# Mutations in a Minibinder Against a DUF4177 Domain-Containing Protein

The target is a DUF4177 domain-containing protein from Bacteria.

Target sequence: MSAEETEYRVVETSSVTEEELTRLLNEYAGRGGWTFDGFHFAMREGSHRPSMAFALFHRKLKSEEGGEMC

Starting binder sequence, the first parent sequence: HESERFKVYLAFQDLPDTDDFIPLVVIYNENTGQAKVQFDAYVSEDGVVKSLAQEKKTIEPTEESIKKVLDDFYEEYIKNQ

Modelled complex:
């Protein structure tokens, strides 16, 4: 059974720019144990660029063994 | 503020004759000196082109190296579409 205590977080922004995404990432990643998983972009009809970006994070709620494997 | 600092670079390439685009994201970790490249292809709806597998690439922590990675992706992938 999924006994893992993993919390997910989605942070959205309507400013899809390098500076905004950089600031957003630095605000959340590494703080409180949040690990950055990637960005997703949402495009509205008729747009040449995304109207929103979603930053995805996850973290473990307990200090399990840090099985860091590459 | 202390342990991790990141820098994000974006490149968007419009696909010809469509409203589709390809977001290329480079996430640089200033603390470790490693960069991760995330690449996705977007399709409006008809479901023509879907997301490709993400690629991870370790590059030098310099603006030039990041631009080179973006240029290489731009040339190889987008032009071969």
């Amino acid at each position: 059974m999924s006994a893992e205590e993993t919390e997910y977080r989605v942070v959205e922004t309507s400013s899809v720019t390098e500076e905004e995404l950089t600031r957003l990432l630095n605000e959340y990643a590494g703080r409180g144990g949040w690990t950055f998983d990637g960005f997703h972009f949402a495009m509205r009809e008729g747009s040449h660029r995304p109207s929103m970006a979603f930053a995805l994070f996850h973290r473990k709620l307990k200090s399990e063994e840090g099985g860091e494997m590459c | 503020h202390e342990s991790e600092r990141f820098k994000v670079y974006l490149a968007f390439q419009d696909l010809p004759d469509t409203d589709d685009f390809i977001p290329l994201v480079v996430i640089y970790n200033e603390n470790t000196g490693q960069a991760k490249v995330q690449f996705d292809a977007y399709v409006s709806e008809d479901g023509v082109v879907k997301s490709l597998a993400q690629e991870k690439k370790t590059i030098e922590p310099t603006e030039e190296s990041i631009k080179k990675v973006l240029d290489d992706f731009y040339e190889e992938y987008i032009k071969n579409q």

No binding was measured for anything described here; every structure and every effect is a computed prediction.

1. The first mutant carried Glu4Asp + Tyr42Gln. In the parent sequence, Glu4, in a loop, made only slight contact with the target's Asn26 and Ala29. Tyr42, on the third strand, packed against the target's Phe41 and its side chain hydrogen-bonded to that residue's backbone. Applied to this binder, the pair was predicted to be roughly neutral for binding the target, and the parent sequence was retained. Asp4 kept a slight contact with Asn26, while Gln42 had no steady partner. The contact lost at Tyr42 was probably not one on which the parent sequence depended heavily.

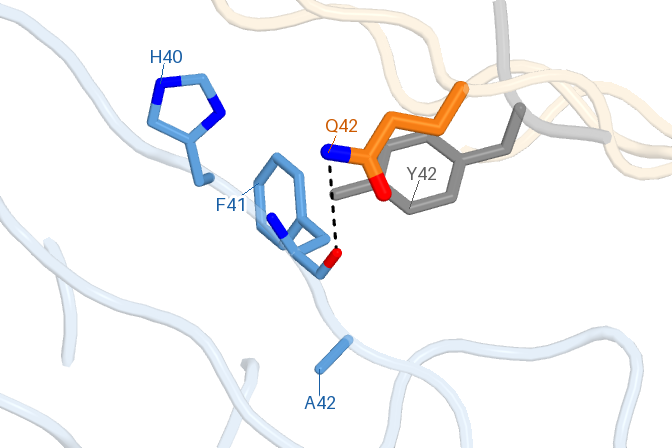
Close-up of Tyr42Gln, with the old side chain in gray, the new one in orange and the target's His40, Phe41 and Ala42 in blue. These views use one predicted model apiece and draw its polar contacts as dashes; only those that persist from model to model count as bonds in the text.

2. The next mutant combined Leu10Asn + Phe12His, both on the first strand. Leu10 packed against the target's Val16, Thr17, Glu18 and Leu21, and its backbone hydrogen-bonded to Glu18. Phe12 packed against the target's Pro50. With both mutations in the binder, its engagement with the target would likely be impaired, so the parent sequence stood. The model could not place this mutant reliably, and its new contacts cannot be described. A plausible reason is that two greasy side chains gave way to polar ones on a largely hydrophobic surface.

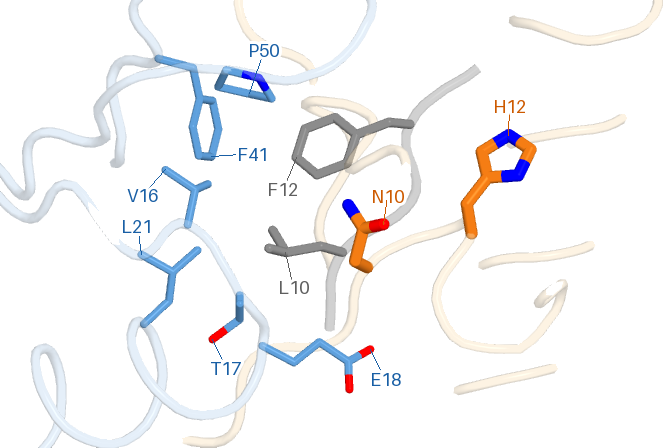
Close-up of Leu10Asn and Phe12His, with the target's Val16, Thr17, Glu18, Leu21, Phe41 and Pro50.

3. Four mutations came together here: Val8Arg + Asp14Trp + Asp19Leu + Gln38Tyr. Val8 packed against the target's Leu21, Thr22 and Phe39, with a backbone hydrogen bond to Thr22. Gln38 hydrogen-bonded through its side chain to the backbone of the target's Phe39. Asp19 lay near the target's Met43, Ser47 and His48 with little contact, and Asp14 had no steady partner. In the modelling, this mutant showed much reduced binding to the target, and the parent sequence was kept. Again no dependable pose emerged. Val8Arg may have contributed, since it set a long, charged side chain against a hydrophobic patch, but the four effects cannot be separated.

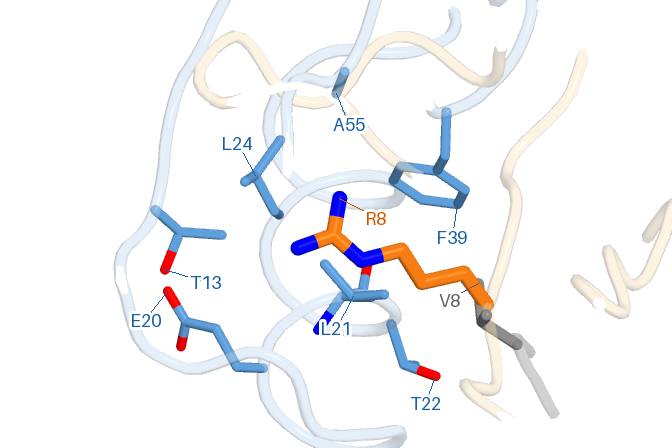
Close-up of Val8Arg laid onto the parent sequence's pose, with the target's Thr13, Glu20, Leu21, Thr22, Leu24, Phe39 and Ala55.

4. This mutant carried Glu4Gln + Phe12Tyr + Pro23Ile + Lys56Gln. Glu4 lightly touched the target's Asn26 and Ala29, Phe12 packed against Pro50, Pro23 packed against Phe41, and Lys56, on the fourth strand, had no steady contact. It is this set of four whose consequences for binding are reported here: predicted binding improved by a wide margin, and the mutant became the parent sequence. Tyr12 now packed against the target's Arg49 as well as Pro50, and Ile23 against Pro50 as well as Phe41. The side chain of Gln56 hydrogen-bonded to the backbone of the target's Asp37, and Gln4 also reached Gly30. Tyr42 lost its contacts with Phe41. The broader contact probably helped, though no single mutation can claim the gain.

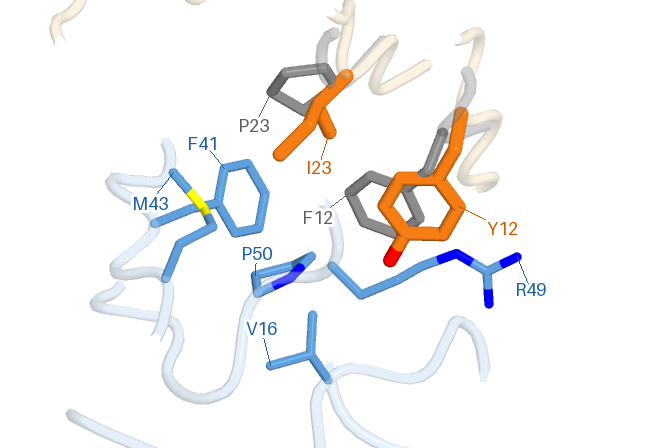
Close-up of Phe12Tyr and Pro23Ile, with the target's Val16, Phe41, Met43, Arg49 and Pro50.

5. Two fourth-strand mutations followed, Val49Ile + Gln54Arg. Val49 lightly touched the target's Met43 and Ser47, and Gln54 lightly touched Phe39. The sequence containing both mutations was predicted to bind the target more tightly, and it became the parent sequence. Ile49 packed firmly against Met43. Arg54 packed against the target's His40, hydrogen-bonded to it, and formed a side-chain hydrogen bond to the backbone of Phe39. Gln56 lost its bond to Asp37. Larger side chains at both positions likely made fuller use of the surface, but their shares are unknown.

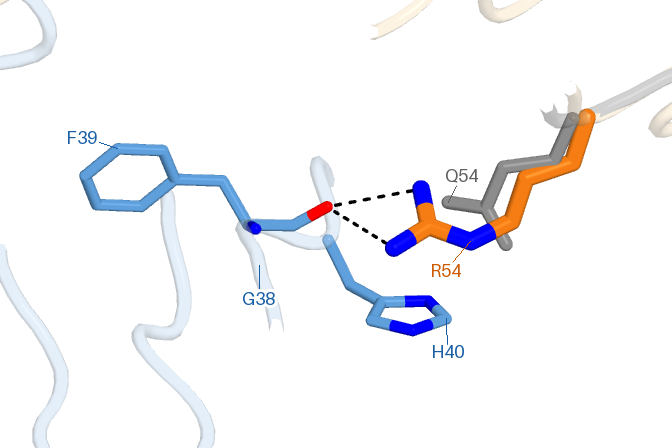
Close-up of Gln54Arg, with the target's Gly38, Phe39 and His40.

6. The mutant Phe6Ala + Phe21Ala removed two aromatic rings. Phe6, on the first strand, packed against the target's Leu25 and Ala29, and its backbone hydrogen-bonded to Asn26. Phe21, on the second strand, packed against Met43 and His48. For this mutant, binding to the target probably deteriorated severely, and the parent sequence remained in place. Ala6 kept the backbone bond and the contact with Leu25 but lost Ala29; Ala21 kept His48 but lost Met43. The likely cause was the loss of hydrophobic bulk, although the pair does not show which ring mattered more.

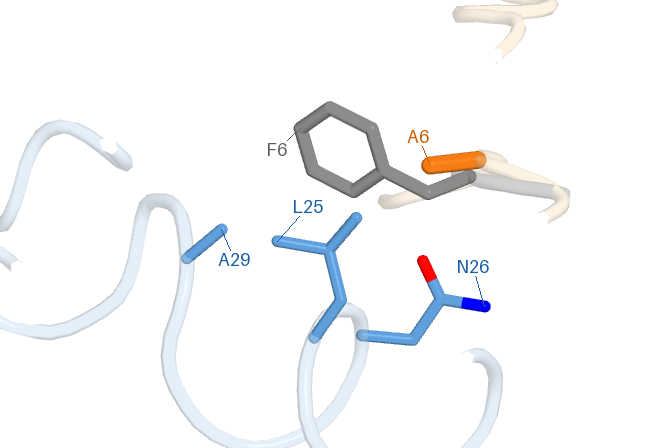
Close-up of Phe6Ala, with the target's Leu25, Asn26 and Ala29.

7. Next came Phe21Trp + Ile49Thr. Phe21 packed against the target's Met43 and His48, and Ile49 packed against Met43. Applied to this binder, the pair was predicted to be about neutral for binding the target, and the parent sequence was retained. Trp21 kept both contacts and added a side-chain hydrogen bond to the backbone of His48, while Thr49 only grazed Met43. The larger aromatic residue may have offset the weaker contact from the smaller threonine.

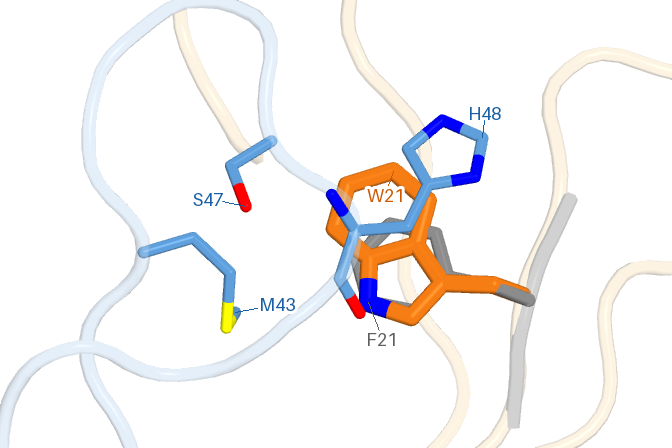
Close-up of Phe21Trp, with the target's Met43, Ser47 and His48.

8. This mutant paired Tyr12Arg + Asp46Asn. Tyr12 packed against the target's Arg49 and Pro50; Asp46, in a loop, lightly touched Glu45. If the binder took on these mutations, its engagement with the target would likely be impaired, and they were not carried forward. Arg12 packed against the target's His48 instead and lay close to Arg49, while Asn46 had no steady contact. The salt bridge between the binder's Asp14 and the target's Arg49 was also lost. Repulsion between the two arginines is a reasonable explanation.

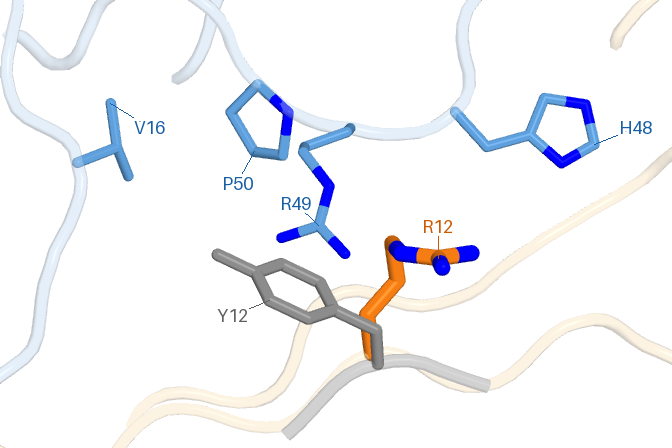
Close-up of Tyr12Arg, with the target's Val16, His48, Arg49 and Pro50.

9. The mutations here were Phe21Ser + Gln38Val. Phe21 packed against the target's Met43 and His48, and the side chain of Gln38 hydrogen-bonded to the backbone of Phe39. As modelled, the mutant showed much reduced binding to the target, and the parent sequence was kept. Ser21 made only slight contact with His48 and Arg49. Val38 packed against the target's Phe36 but could not replace the side-chain hydrogen bond. The whole binder also shifted on the target. Loss of the aromatic ring probably contributed, but the shift blurs any finer reading.

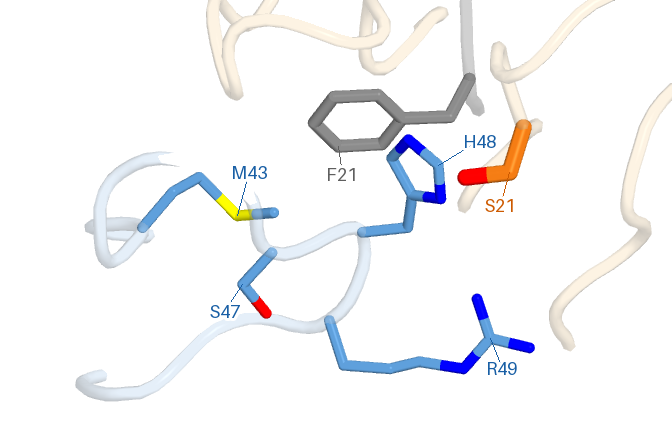
Close-up of Phe21Ser, with the target's Met43, Ser47, His48 and Arg49.

10. This mutant carried Tyr9Lys + Arg54Trp. Tyr9, on the first strand, lightly touched the target's Glu18. Arg54 packed against His40, hydrogen-bonded to it, and bonded through its side chain to the backbone of Phe39. It is this pair whose consequences for binding are reported here: predicted binding improved, and the mutant became the parent sequence. Lys9 formed a salt bridge with Glu18. Trp54 packed against the target's Gly38 and His40 and kept a side-chain hydrogen bond to the backbone of Phe39, while Gln56 regained its bond to the backbone of Asp37. Opposite charges at Lys9 and a broad aromatic surface at Trp54 both plausibly helped.

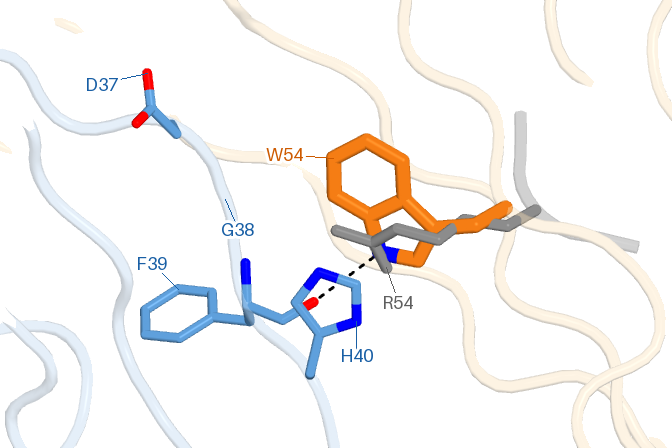
Close-up of Arg54Trp, with the target's Asp37, Gly38, Phe39 and His40.

11. The next pair was Gln4Glu + Ile23Met. Gln4 packed against the target's Gly30, and Ile23 against Phe41 and Pro50. The sequence containing both mutations was predicted to bind the target far more loosely, so the parent sequence stood. Glu4 packed against Asn26 instead, and Met23 kept both of its predecessor's partners. Elsewhere, Lys9 lost its salt bridge with Glu18 and Trp54 its hydrogen bond to Phe39. These losses fit the direction of the result, but the contacts do not show which mutation caused them.

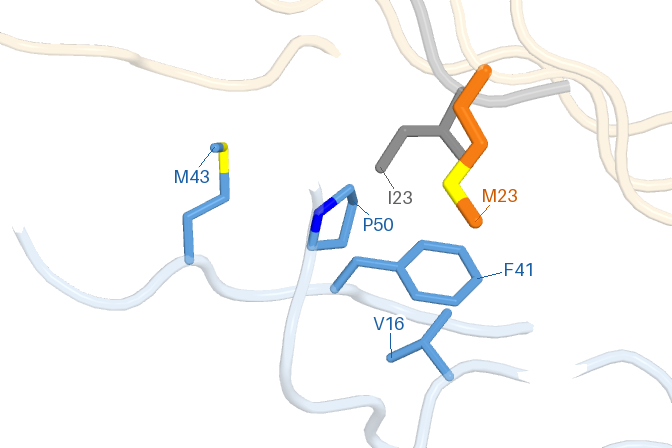
Close-up of Ile23Met, with the target's Val16, Phe41, Met43 and Pro50.

12. Two aromatic positions changed in Tyr12Phe + Phe21Leu. Tyr12 packed against the target's Arg49 and Pro50, and Phe21 against Met43 and His48. For this mutant, binding to the target probably deteriorated, and the parent sequence was retained. Phe12 kept Pro50 but lost Arg49, while Leu21 kept both of its partners. The loss of tyrosine's polar hydroxyl beside Arg49 may have mattered, as may the loss of the aromatic ring at position 21.

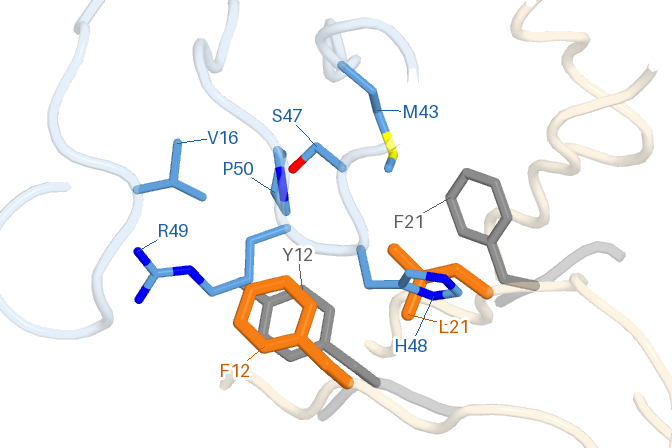
Close-up of Phe21Leu and Tyr12Phe, with the target's Val16, Met43, Ser47, His48, Arg49 and Pro50.

13. Four mutations were combined: Gln4Glu + Lys9Phe + Asp17Gly + Trp54Gln. Gln4 packed against the target's Gly30, Lys9 formed a salt bridge with Glu18, and Trp54 packed against Gly38 and His40 while bonding to the backbone of Phe39. Asp17 had no steady contact. Applied to this binder, the set was predicted to be strongly detrimental to binding the target, and none of it was carried forward. Glu4 and Phe9 made only slight contacts, Gln54 merely brushed Phe39, and Gly17 touched nothing steadily. Loss of the charge pair and of the tryptophan's broad surface probably both counted.

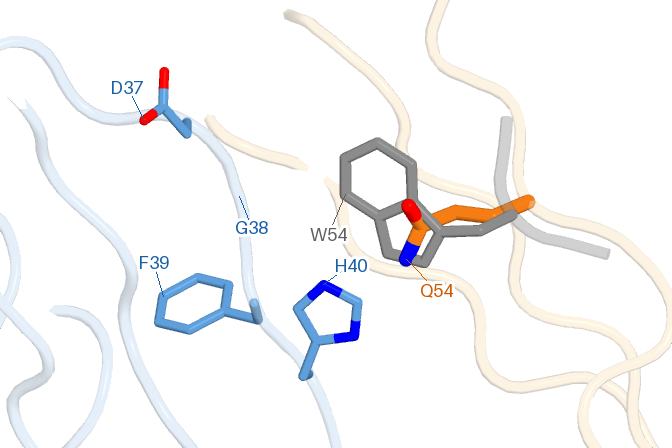
Close-up of Trp54Gln, with the target's Asp37, Gly38, Phe39 and His40.

14. This mutant carried Tyr42Ile + Gly47Lys. Tyr42 packed against the target's Met43, and the binder's Gly47, in a loop, shared a backbone-to-backbone hydrogen bond with the target's Gly46. With these mutations in the binder, its engagement with the target would likely be badly impaired, and the parent sequence remained. Ile42 still packed against Met43, but Lys47 had no steady contact, and Ile49 lost its packing on Met43. Lysine's bulk may have fitted poorly where glycine had been, though the contacts do not fully account for so large a drop.

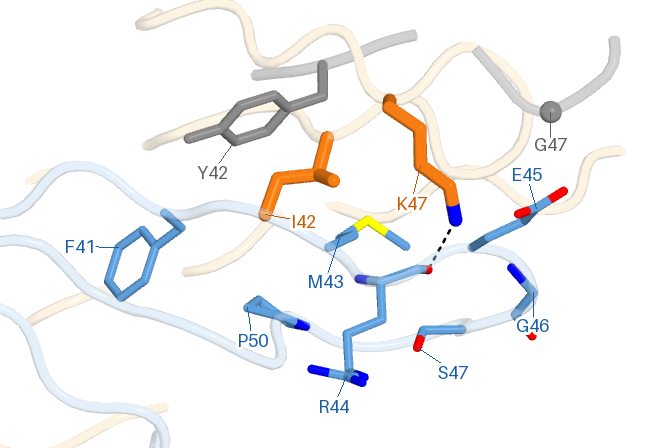
Close-up of Tyr42Ile and Gly47Lys, with the target's Phe41, Met43, Arg44, Glu45, Gly46, Ser47 and Pro50.

15. The mutations here were Phe6Glu + Lys7Gln + Ile23Val + Ile49Thr. Phe6 packed against the target's Leu25 and Ala29, with a backbone hydrogen bond to Asn26. Lys7 lightly touched Thr22, Ile23 packed against Phe41 and Pro50, and Ile49 against Met43. In the predictions, the mutant showed much reduced binding to the target, and the parent sequence was kept. Glu6 kept the backbone bond and Leu25 but lost Ala29; the other three new residues kept their predecessors' partners. A charged group in place of a hydrophobic ring is the likeliest culprit, though not an isolated one.

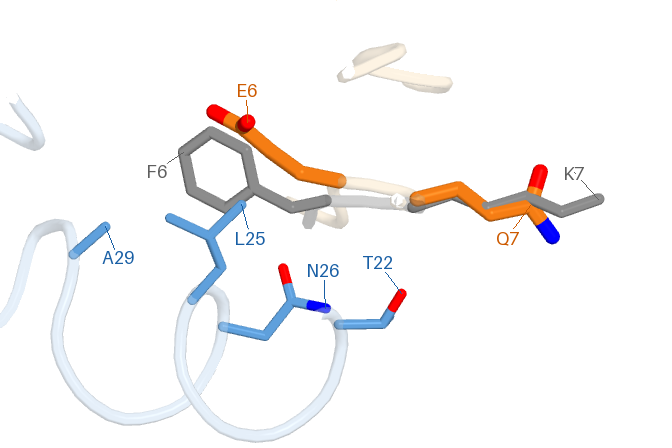
Close-up of Phe6Glu and Lys7Gln, with the target's Thr22, Leu25, Asn26 and Ala29.

16. Another four came together: Gln4Leu + Phe6Tyr + Phe21Trp + Asp46Ser. Gln4 packed against the target's Gly30, Phe6 against Leu25 and Ala29, and Phe21 against Met43 and His48, while Asp46 lightly touched Glu45. It is this set whose consequences for binding are reported here: predicted binding worsened greatly, and the parent sequence stood. Tyr6 kept all of Phe6's contacts, and Trp21 added Arg49 and Pro50. Leu4, however, only grazed Asn26, and Ser46 had no steady partner. Val8 also lost Phe39, and Ile23 lost Pro50. The contacts do not settle which mutation was responsible.

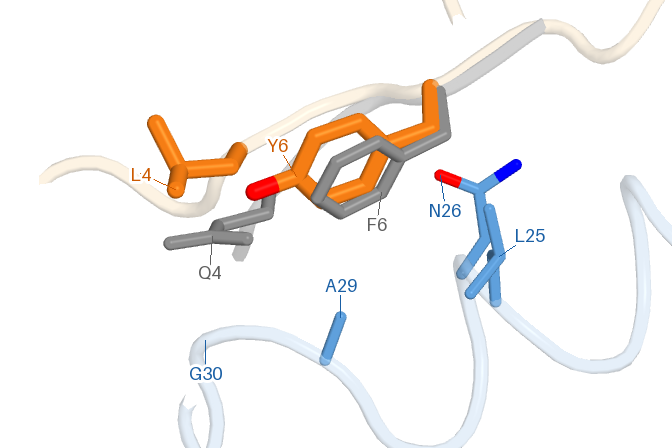
Close-up of Phe6Tyr and Gln4Leu, with the target's Leu25, Asn26, Ala29 and Gly30.

17. This mutant paired Lys7Ala + Asp14Asn on the first strand. Lys7 lightly touched the target's Thr22; Asp14 hydrogen-bonded to His48 and formed a salt bridge with Arg49. The sequence containing both mutations was predicted to bind the target more loosely, and the parent sequence was retained. Ala7 still lightly touched Thr22. Asn14 kept the bond to His48 but, being uncharged, could not keep the salt bridge, which probably explains part of the loss. Lys9 also lost its salt bridge with Glu18.

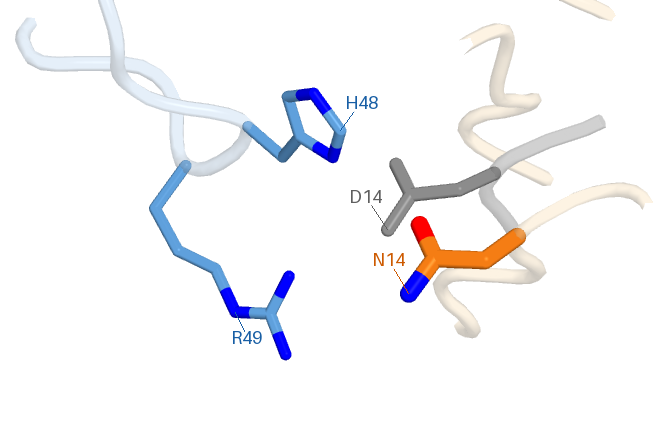
Close-up of Asp14Asn, with the target's His48 and Arg49.

18. The pair here was Leu10Gly + Phe21Pro. Leu10 packed against the target's Val16, Thr17, Glu18 and Leu21, with a backbone hydrogen bond to Glu18; Phe21 packed against Met43 and His48. For this mutant, binding to the target probably deteriorated severely, and the parent sequence was left unchanged. Gly10 kept only the backbone bond, while Pro21 still packed against both of its partners. The loss of leucine's entire hydrophobic side chain is a likely reason, although Phe21Pro may have added to it.

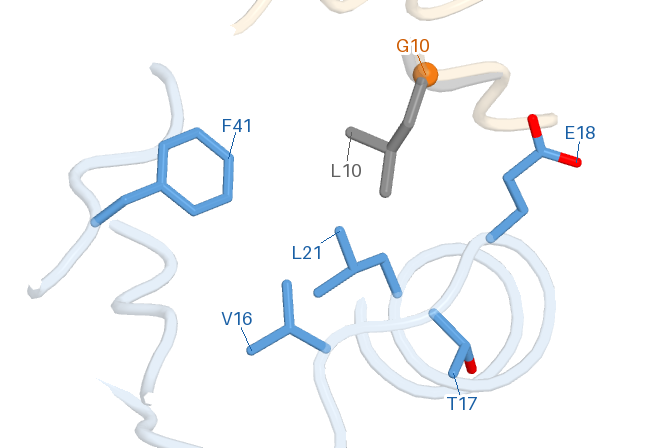
Close-up of Leu10Gly, with the target's Val16, Thr17, Glu18, Leu21 and Phe41.

The best predicted design was therefore the mutant of paragraph 10, which ranked far above the starting binder. It carried Glu4Gln, Tyr9Lys, Phe12Tyr, Pro23Ile, Val49Ile, Gln54Trp and Lys56Gln relative to the start.

Final binder sequence: HESQRFKVKLAYQDLPDTDDFIILVVIYNENTGQAKVQFDAYVSEDGVIKSLAWEQKTIEPTEESIKKVLDDFYEEYIKNQ

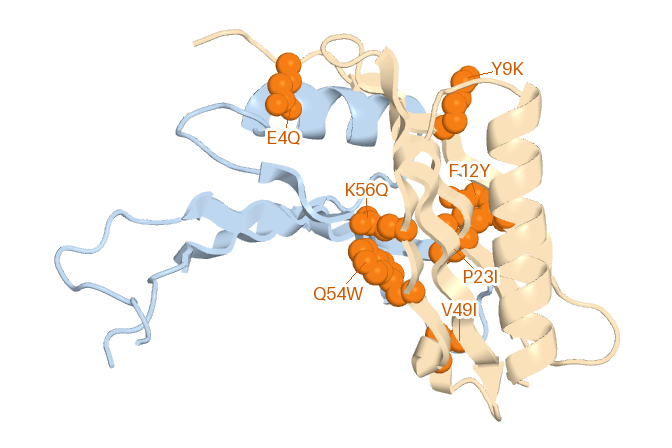
The whole final complex, with the target in pale blue, the binder in pale orange and the side chains that differ from the start as orange spheres.

What this target wants from a binder, as far as the predictions show, is a hydrophobic first strand with polar residues at chosen points. They favor Phe6 against the target's Leu25 and Ala29, Val8 against Leu21, Thr22 and Phe39, and Leu10 against Val16, Thr17 and Leu21. Polar, charged or much smaller replacements there appeared only in mutants that lost ground. Lysine at position 9 suits the target's Glu18, and aspartate at position 14 suits Arg49. At position 12, tyrosine is favored beside Arg49 and Pro50; arginine brings like charges together.

On the second strand, position 21 favors an aromatic residue near Met43 and His48. Tryptophan held level in one pair but also appeared in a losing set of four, while alanine, serine, leucine and proline occurred only in losing mutants. Isoleucine is favored at position 23, facing Phe41 and Pro50. On the fourth strand, tryptophan at position 54 covers Gly38 and His40, glutamine at position 56 can reach the backbone of Asp37, and isoleucine at position 49 packs on Met43, though threonine there was tolerated once.

The predictions advise against acidic or greasy replacements for Gln4, and against lysine in place of Gly47. Position 42 looks more forgiving, since glutamine was neutral there in the starting binder. Most of these mutations were tested in combination, so each preference is a lead to test singly, not a settled rule.